# Minibinder substitutions against a Lactococcus bifunctional DNA primase/polymerase

Target sequence: MTPKEQALNCINRGFSVIAGYPAGKSERAIIKGSSSGSLDEITVSEWFDEIPNRNIMINLRNSGLICFDLDQHQNGQNGRSVFSRLWNEHSEGEILSTYVEKTPTGNGLHVFFKVPKELFSQPIVRELADGVEIKTHFTPIYPSKRTDGDYIPLND

Starting minibinder: MTLEELKEKLKEEKEDIKKLFEKFLKEPVERVVSIIIEDKNDKFLVSIGLKGESGYYMIMFLIYKNGEMPKPPIYVTKKNKKFF

Structure prediction before any mutation:
């Protein structure tokens, strides 16, 4: 899937898209003036037609999304295990069915949830526990690339 | 506040929590499945499981021990189909 195709898929779902730089830039590299993102098909198509291999980012807040950033630490409690254990206890063993990506290092997960817009009317804690963080602003998504790896969907 | 005091308070508030989340989720909540509290030195990590009409949810928030009582954000985990 090309960055443009994924960007247009996101718009069709009502997600606000931000064009990033090509691979080799940090995940925070965005085109100046695009940080609010866009839902406009023409605008977004022009960004990816200009430079087809741009990374793609989602404005989470403007899309009604949050993203759990779950790390795996080599020498401590890891966020992936904490989140999975809590979900298993609270869900009586039901499998979590939402969009999940591996992060470029291969040790972390981005787990995305739709949330009511009312959630953003109050401050949101960035760190719940060591290795369990909440992203609410921007994040790269598949098929974005970094020098240390790619964003890779784990489900279908 | 101690771990046991918080645990007892959350048990007493189960019905209030259920009603709050029915309003937030805009669907019936059948029961509070579980309440887990983890002591993290300067704070408690609280997670609450809910069984709603649409499936299972998890709420996570922090309560700080230092005498400050910030309004913790409520994070809702809903079972969803793939949305990308």
């Amino acid at each position: 899937m090309t960055p443009k195709e994924q960007a247009l898929n996101c718009i069709n779902r009502g997600f606000s898209v931000i064009a990033g730089y090509p691979a080799g830039k940090s995940e925070r590299a965005i085109i100046k003036g695009s940080s609010s993102g866009s839902l406009d098909e023409i605008t977004v198509s022009e960004w990816f037609d200009e430079i087809p291999n741009r990374n793609i980012m989602i404005n989470l807040r403007n899309s009604g999304l949050i993203c759990f950033d779950l790390d795996q630490h080599q020498n401590g409690q890891n966020g992936r295990s904490v989140f999975s254990r809590l979900w298993n206890e609270h869900s009586e063993g039901e499998i979590l069915s939402t969009y999940v990506e591996k992060t470029p290092t291969g040790n972390g997960l981005h787990v995305f949830f739709k949330v009511p817009k009312e959630l953003f009317s109050q401050p949101i804690v960035r760190e719940l526990a060591d290795g369990v963080e909440i992203k609410t602003h921007f994040t790269p998504i598949y098929p974005s690339k970094r020098t240390d790896g790619d964003y890779i969907p784990l489900n279908d | 506040m101690t771990l046991e005091e918080l645990k007892e308070k959350l048990k007493e508030e189960k019905e209030d929590i259920k009603k709050l989340f029915e309003k937030f989720l805009k669907e019936p909540v059948e029961r509070v499945v579980s309440i887990i509290i983890e002591d993290k030195n300067d704070k408690f990590l609280v997670s609450i499981g809910l069984k709603g009409e649409s499936g299972y949810y998890m709420i996570m928030f922090l309560i700080y021990k230092n005498g400050e009582m910030p309004k913790p954000p409520i994070y809702v985990t809903k079972k969803n189909k793939k949305f990308f």

All structures were modeled, and every effect on binding is a prediction drawn from them rather than a measurement.

## Ser34Lys, Met60Leu, Leu62Asn and Phe84Tyr

These substitutions made a better predicted binder than the starting design and became the baseline. On the binder's first strand, Lys34 replaced a hydrogen bond to target His90 with packing there and a salt bridge to target Glu89. On the third strand, Leu60 kept methionine's contacts with target Phe68 and Leu128, while Asn62 added a hydrogen bond to the Leu128 backbone. Terminal Tyr84 gave up packing on target Cys10 and Phe15 but hydrogen-bonded to Gln6. The new polar pairings may have helped, although none was tested alone.

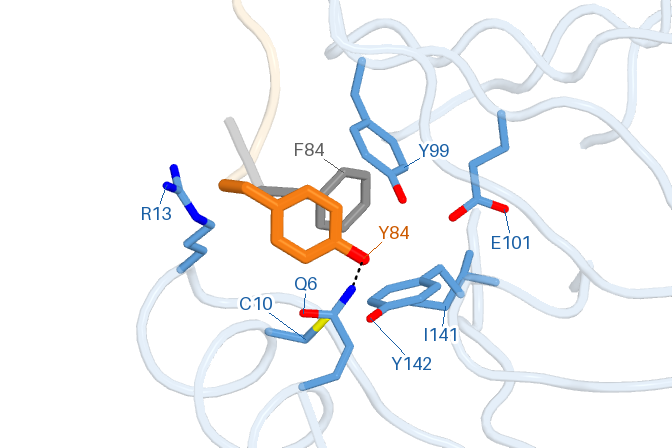
Phe84Tyr near target Gln6, Cys10, Arg13 and Tyr99, with the old side chain gray, the new one orange and target residues blue. Here and below, any dashes link polar atoms that lie close in one sampled model; the description keeps to bonds found in a majority of the models.

## Tyr75Ile and Thr77Ser

This mutant was a better predicted binder and became the baseline. In the preceding model, fourth-strand Tyr75 only grazed target Pro116, and Ile75 had no steady contact. Loop residue 77 brushed target Trp87, Leu96 and Phe113 before and after. Binder Val76 gained packing on Leu96, so the smaller neighbors may have let the strand settle.

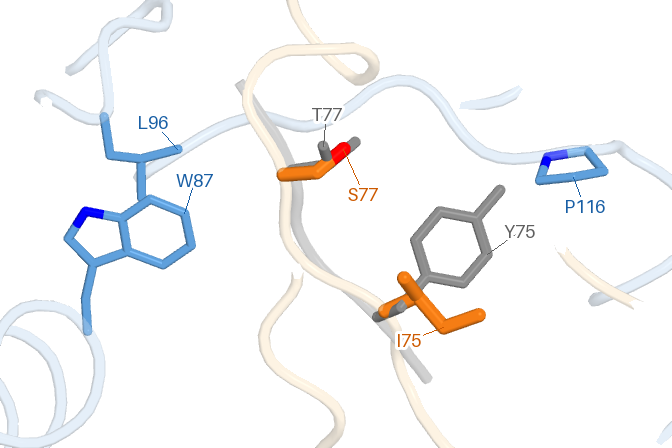
Tyr75Ile and Thr77Ser with target Trp87, Leu96 and Pro116.

## Lys34Val and Met58Ala

The pair produced a far poorer predicted binder, with no reliable placement on the target. Valine could not reproduce the Lys34 salt bridge to target Glu89. Third-strand Met58 had packed against target Phe83, Leu86, Trp87 and His90, and alanine probably left that largely hydrophobic site unfilled.

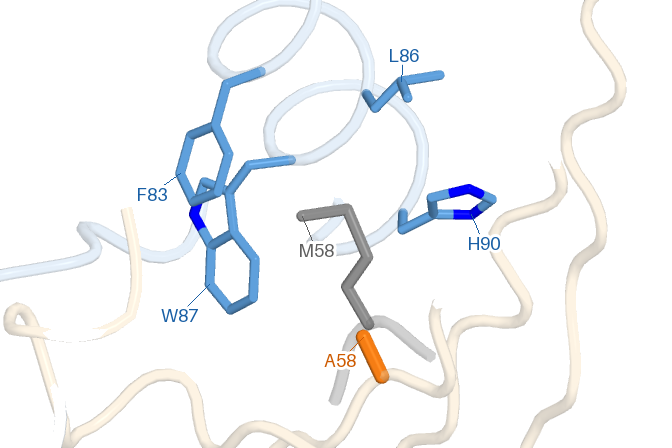
Met58Ala laid onto the baseline pose, with target Phe83, Leu86, Trp87 and His90.

## Glu38Ile and Asn80His

A far poorer predicted binder resulted. First-strand Glu38 had formed a salt bridge with target Arg85, whereas Ile38 merely skimmed target Val82 and Leu86. Loop residue Asn80 had packed on target Phe113 and shared a backbone hydrogen bond with Lys114, but His80 only brushed target Thr98. Either loss could have mattered.

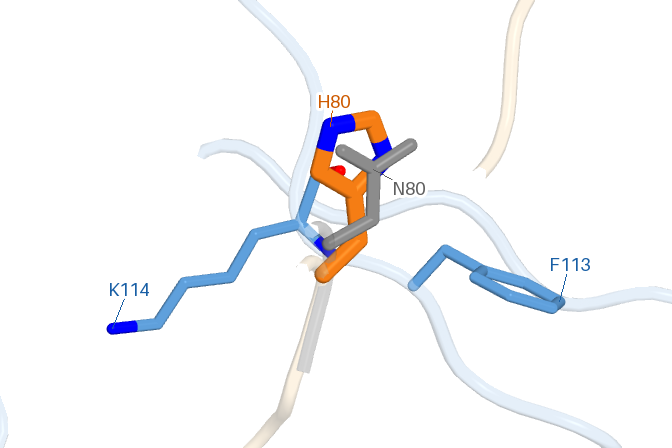
Asn80His with target Phe113 and Lys114.

## Lys34Tyr and Lys71Tyr

With both tyrosines, the design was a much poorer predicted binder and could not be placed confidently. Tyr34 lacked the charge that had paired with target Glu89. Loop residue Lys71 had lain against target Pro123, Ile124 and Val125. This mutant could not separate the two effects.

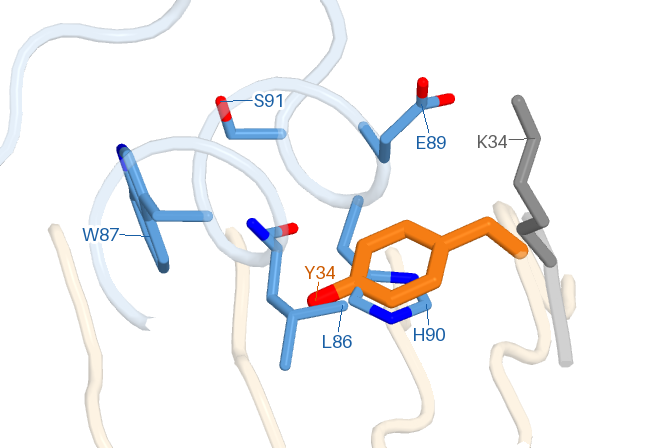
Lys34Tyr laid onto the baseline pose, near target Glu89 and His90.

## Lys43Tyr and Lys81Ala

This mutant was a poorer predicted binder. Second-strand Lys43 had hydrogen-bonded to the backbone of target Glu127, while Tyr43 made only glancing contact there. Binder Asn62 also lost its hold on target Leu128. In the tail, Ala81 packed on target Thr98 and Phe113 instead of Ser97. The lost backbone bonds offered a plausible explanation.

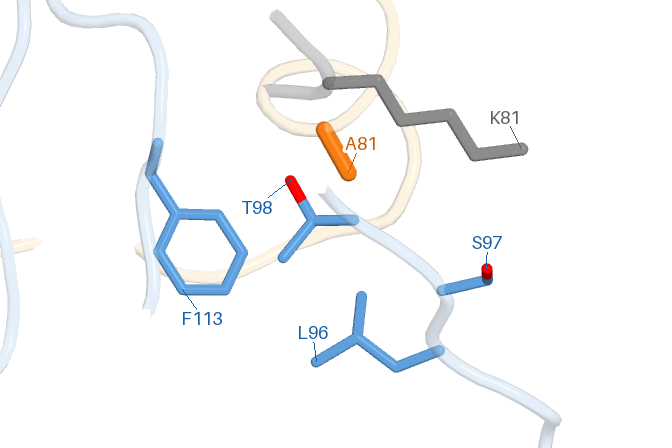
Lys81Ala with target Leu96, Ser97, Thr98 and Phe113.

## Tyr57Phe and Ile74Glu

These substitutions gave a far poorer predicted binder whose position was uncertain. Third-strand Tyr57 had scarcely reached target Trp87, but fourth-strand Ile74 had packed on target Phe68, Leu119 and Val125. Placing a carboxylate among those nonpolar side chains seemed the likelier cause.

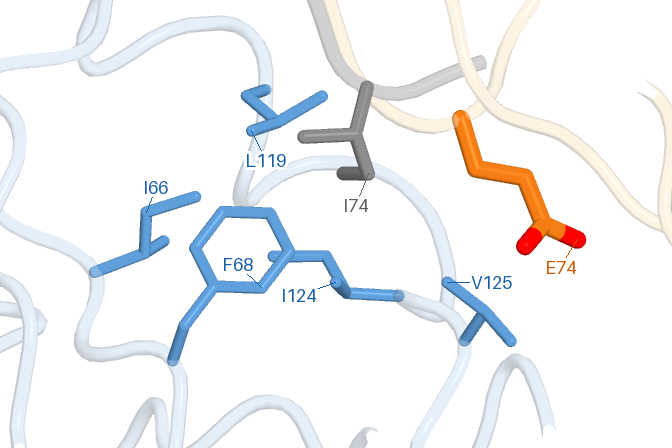
Ile74Glu laid onto the baseline pose, near target Phe68, Leu119 and Val125.

## Val76Phe and Lys78Met

The mutant was a much poorer predicted binder, and its pose shifted. Fourth-strand Val76 had nestled among target Phe68, Phe83, Trp87, Leu96 and Phe113. Phe76 kept Phe68 and Phe113 and reached Ile66, but lost the rest. Loop residue 78 moved from target Glu94 to Trp87, His90 and Ser91. The ring may have been too bulky for the valine's site.

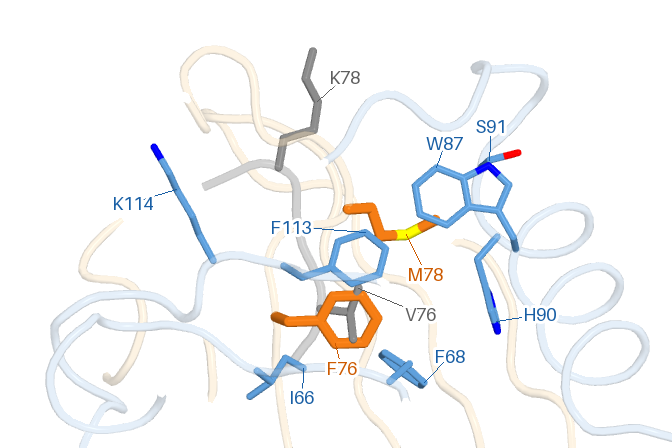
Val76Phe and Lys78Met, with the old binder laid onto the new pose, near target Phe68, Trp87, His90 and Phe113.

## Ile35Ala and Leu45Lys

This pair yielded a far poorer predicted binder without a dependable pose. Second-strand Leu45 had packed on target Leu128, a poor partner for lysine's charge. First-strand Ile35 had hardly touched target His90, though shortening it might have disturbed the binder's own fold.

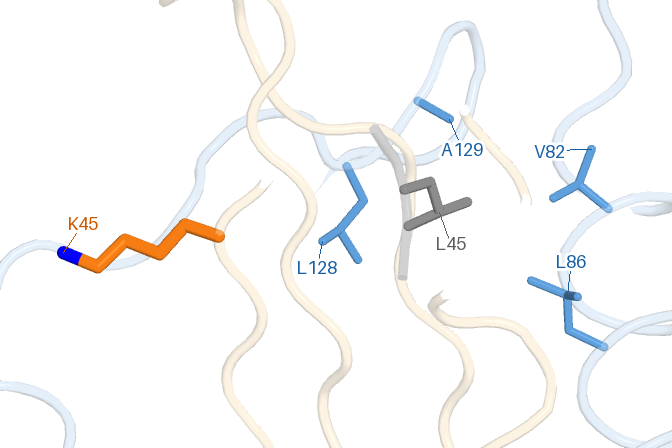
Leu45Lys laid onto the baseline pose, with target Val82, Leu86, Leu128 and Ala129.

## Leu60Gln and Pro72Met

Modeling indicated a far poorer predicted binder and found no convincing arrangement. Methionine and leucine at binder position 60 had both packed on target Phe68 and Leu128, and a polar amide probably suited that surface less. Replacing Pro72, which rested on target Gln122, may also have loosened its loop.

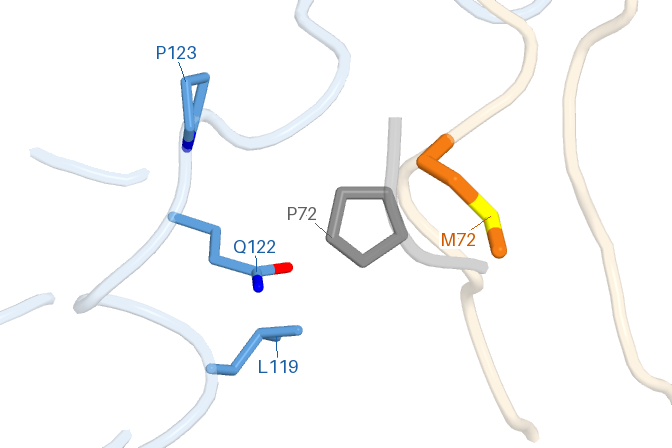
Pro72Met laid onto the baseline pose, with target Leu119, Gln122 and Pro123.

## Glu38Asn and Val76Ala

The result was a much poorer predicted binder with an unresolved pose. Neutral Asn38 could not form the salt bridge to target Arg85, and Ala76 offered less surface to the target's aromatic cluster. Together with the phenylalanine mutant, this suggested that position 76 needed an intermediate size, although both mutants carried another substitution.

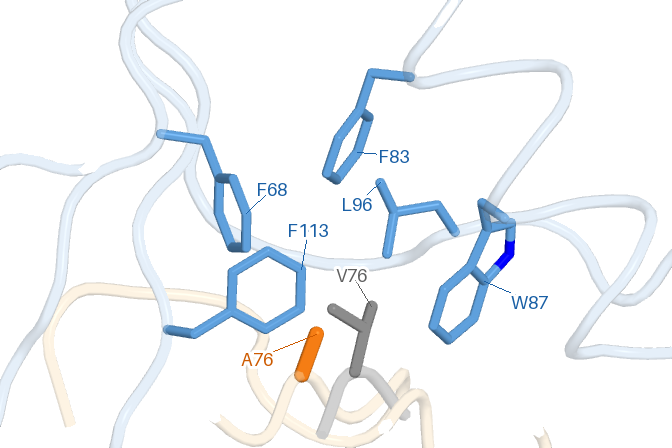
Val76Ala with target Phe68, Phe83, Trp87, Leu96 and Phe113.

## Lys79Asn and Lys81Leu

These tail substitutions produced a better predicted binder, which became the baseline. Lys79 had lacked a steady contact, whereas Asn79 hydrogen-bonded to target Thr98 and paired backbones with Ser97. Lys81 had rested on Ser97, but Leu81 packed among target Phe15, Leu65, Tyr99, Phe112, Phe113 and Lys114. Binder Lys78 also gained a salt bridge to target Glu94, and binder Phe83 reached target Cys10 and Ile58. Polar pairing and hydrophobic burial probably anchored the tail together.

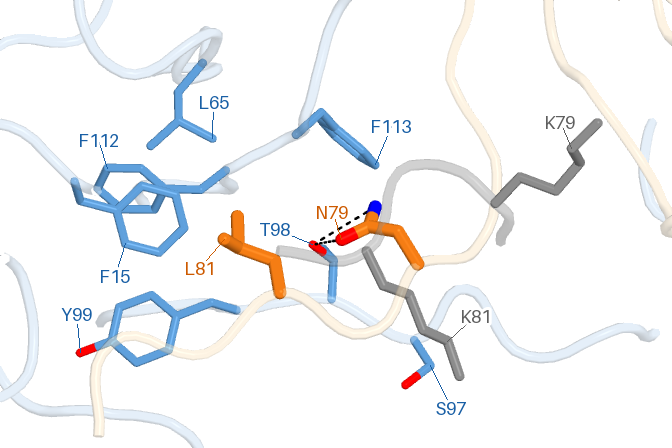
Lys79Asn and Lys81Leu near target Phe15, Leu65, Ser97, Thr98, Tyr99 and Phe112.

## Ile36Val, Ser47Asp, Ile48Tyr and Tyr56Asp

This mutant, altered across the sheet, was a far poorer predicted binder and lacked a credible pose. Ile36 had packed on target Leu86, Glu89 and His90. Ser47 had hydrogen-bonded to His90, which Ile48 only grazed. Tyr56 had packed on and hydrogen-bonded to target Glu92 and Glu94. The new aspartates may have been repelled by this acidic region, but no single cause was established.

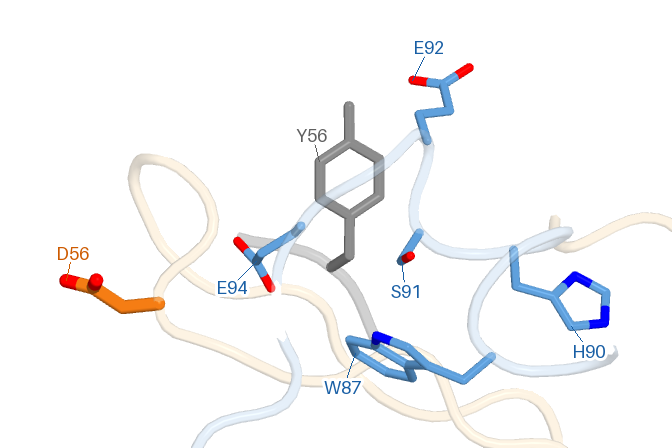
Tyr56Asp laid onto the baseline pose, near target His90, Ser91, Glu92 and Glu94.

## Glu38Phe and Asn79Arg

The combination was a far poorer predicted binder and adopted a shifted pose. Phe38 packed on target Leu128 in place of the salt bridge to Arg85. Arg79 touched target Ser97 but lost asparagine's hydrogen bonds. Binder Lys34 also lost its salt bridge to target Glu89, suggesting that the disruption spread.

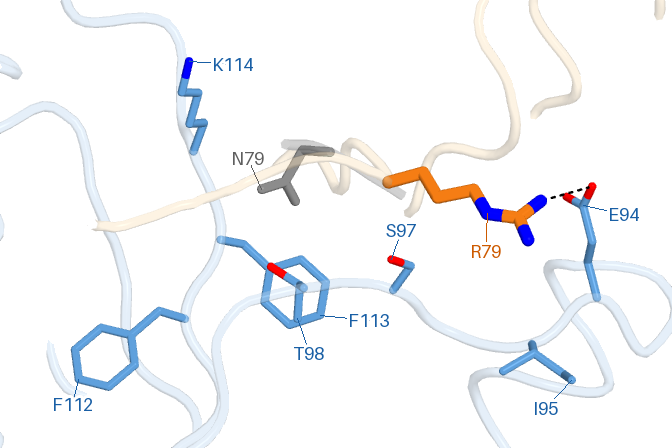
Asn79Arg near target Glu94, Ser97 and Thr98.

## Asn62Phe and Leu81Lys

These substitutions left a much poorer predicted binder. Phe62 packed on target Val125 and Leu128 but lost the hydrogen bond to the Leu128 backbone. Restoring Lys81 removed leucine's hydrophobic packing and put a positive charge near target Lys114. This supported a role for Leu81 without isolating it.

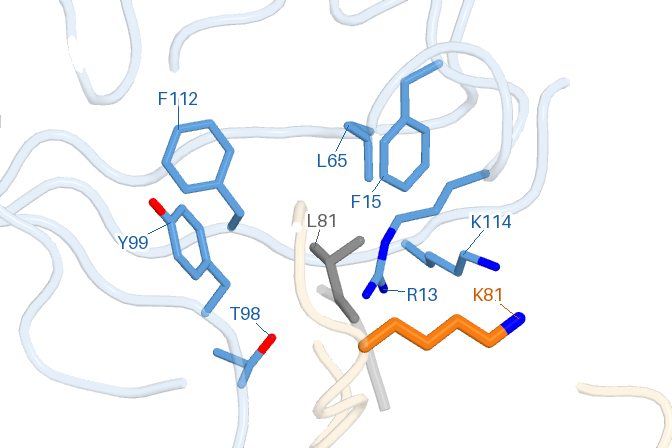
Leu81Lys near target Phe15, Leu65, Tyr99, Phe112 and Lys114.

## Glu15Lys and Lys71Tyr

This mutant was a comparable predicted binder, and the baseline was retained. Position 15, in the binder's first helix, had no steady target contact with either side chain. Tyr71 packed on target Pro123, Ile124 and Val125, as lysine had. That tolerance pointed to Lys34Tyr as the likelier problem in the earlier double-tyrosine mutant, although the baseline had since changed.

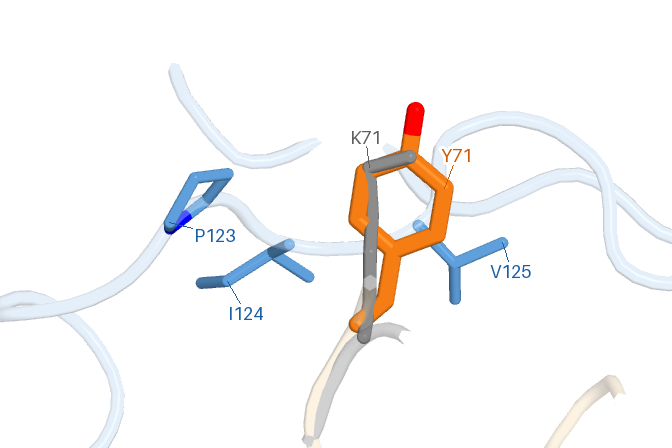
Lys71Tyr with target Pro123, Ile124 and Val125.

## Final design and target preferences

The best design carried Ser34Lys, Met60Leu, Leu62Asn, Tyr75Ile, Thr77Ser, Lys79Asn, Lys81Leu and Phe84Tyr. It was a far better predicted binder than the starting design, with a confidently modeled interface.

Final minibinder: MTLEELKEKLKEEKEDIKKLFEKFLKEPVERVVKIIIEDKNDKFLVSIGLKGESGYYMILFNIYKNGEMPKPPIIVSKNNLKFY

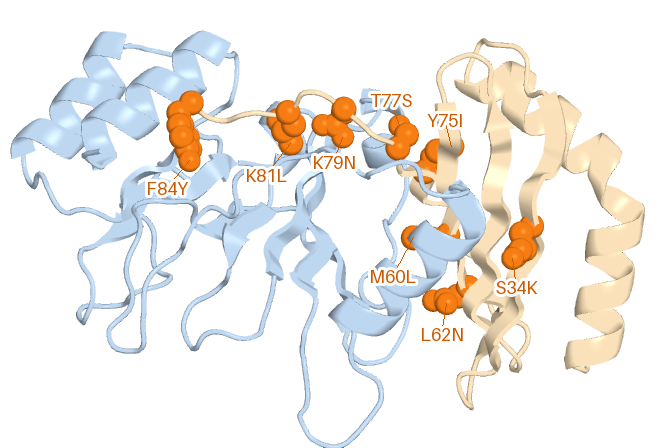
The final complex, with the target pale blue, the binder pale orange and side chains that differ from the start as orange spheres.

Because substitutions were tested in groups, individual preferences remained inferences. The predictions favored a nonpolar sheet face, with binder Ile36 and Met58 against target Leu86 and His90, Leu45 and Leu60 against target Leu128, and Ile74 and Val76 against target Phe68. In the tail, they favored hydrophobic Leu81 and Phe83 against target Phe15, Leu65, Tyr99 and Phe112.

Around these patches, the models favored complementary charges, pairing binder Lys34 with target Glu89 and binder Glu38 with target Arg85. They also favored hydrogen bonding from binder Lys43 and Asn62 to the target's Glu127 and Leu128 backbone, Ser47 to target His90, Tyr56 to target Glu92, and Asn79 to target Ser97 and Thr98.

The predictions argued against charged or polar side chains at binder positions 45, 60, 74 and 81, shrinking Met58, resizing Val76, removing either the Lys34 or Glu38 charge, and adding acidic residues near the target's glutamates.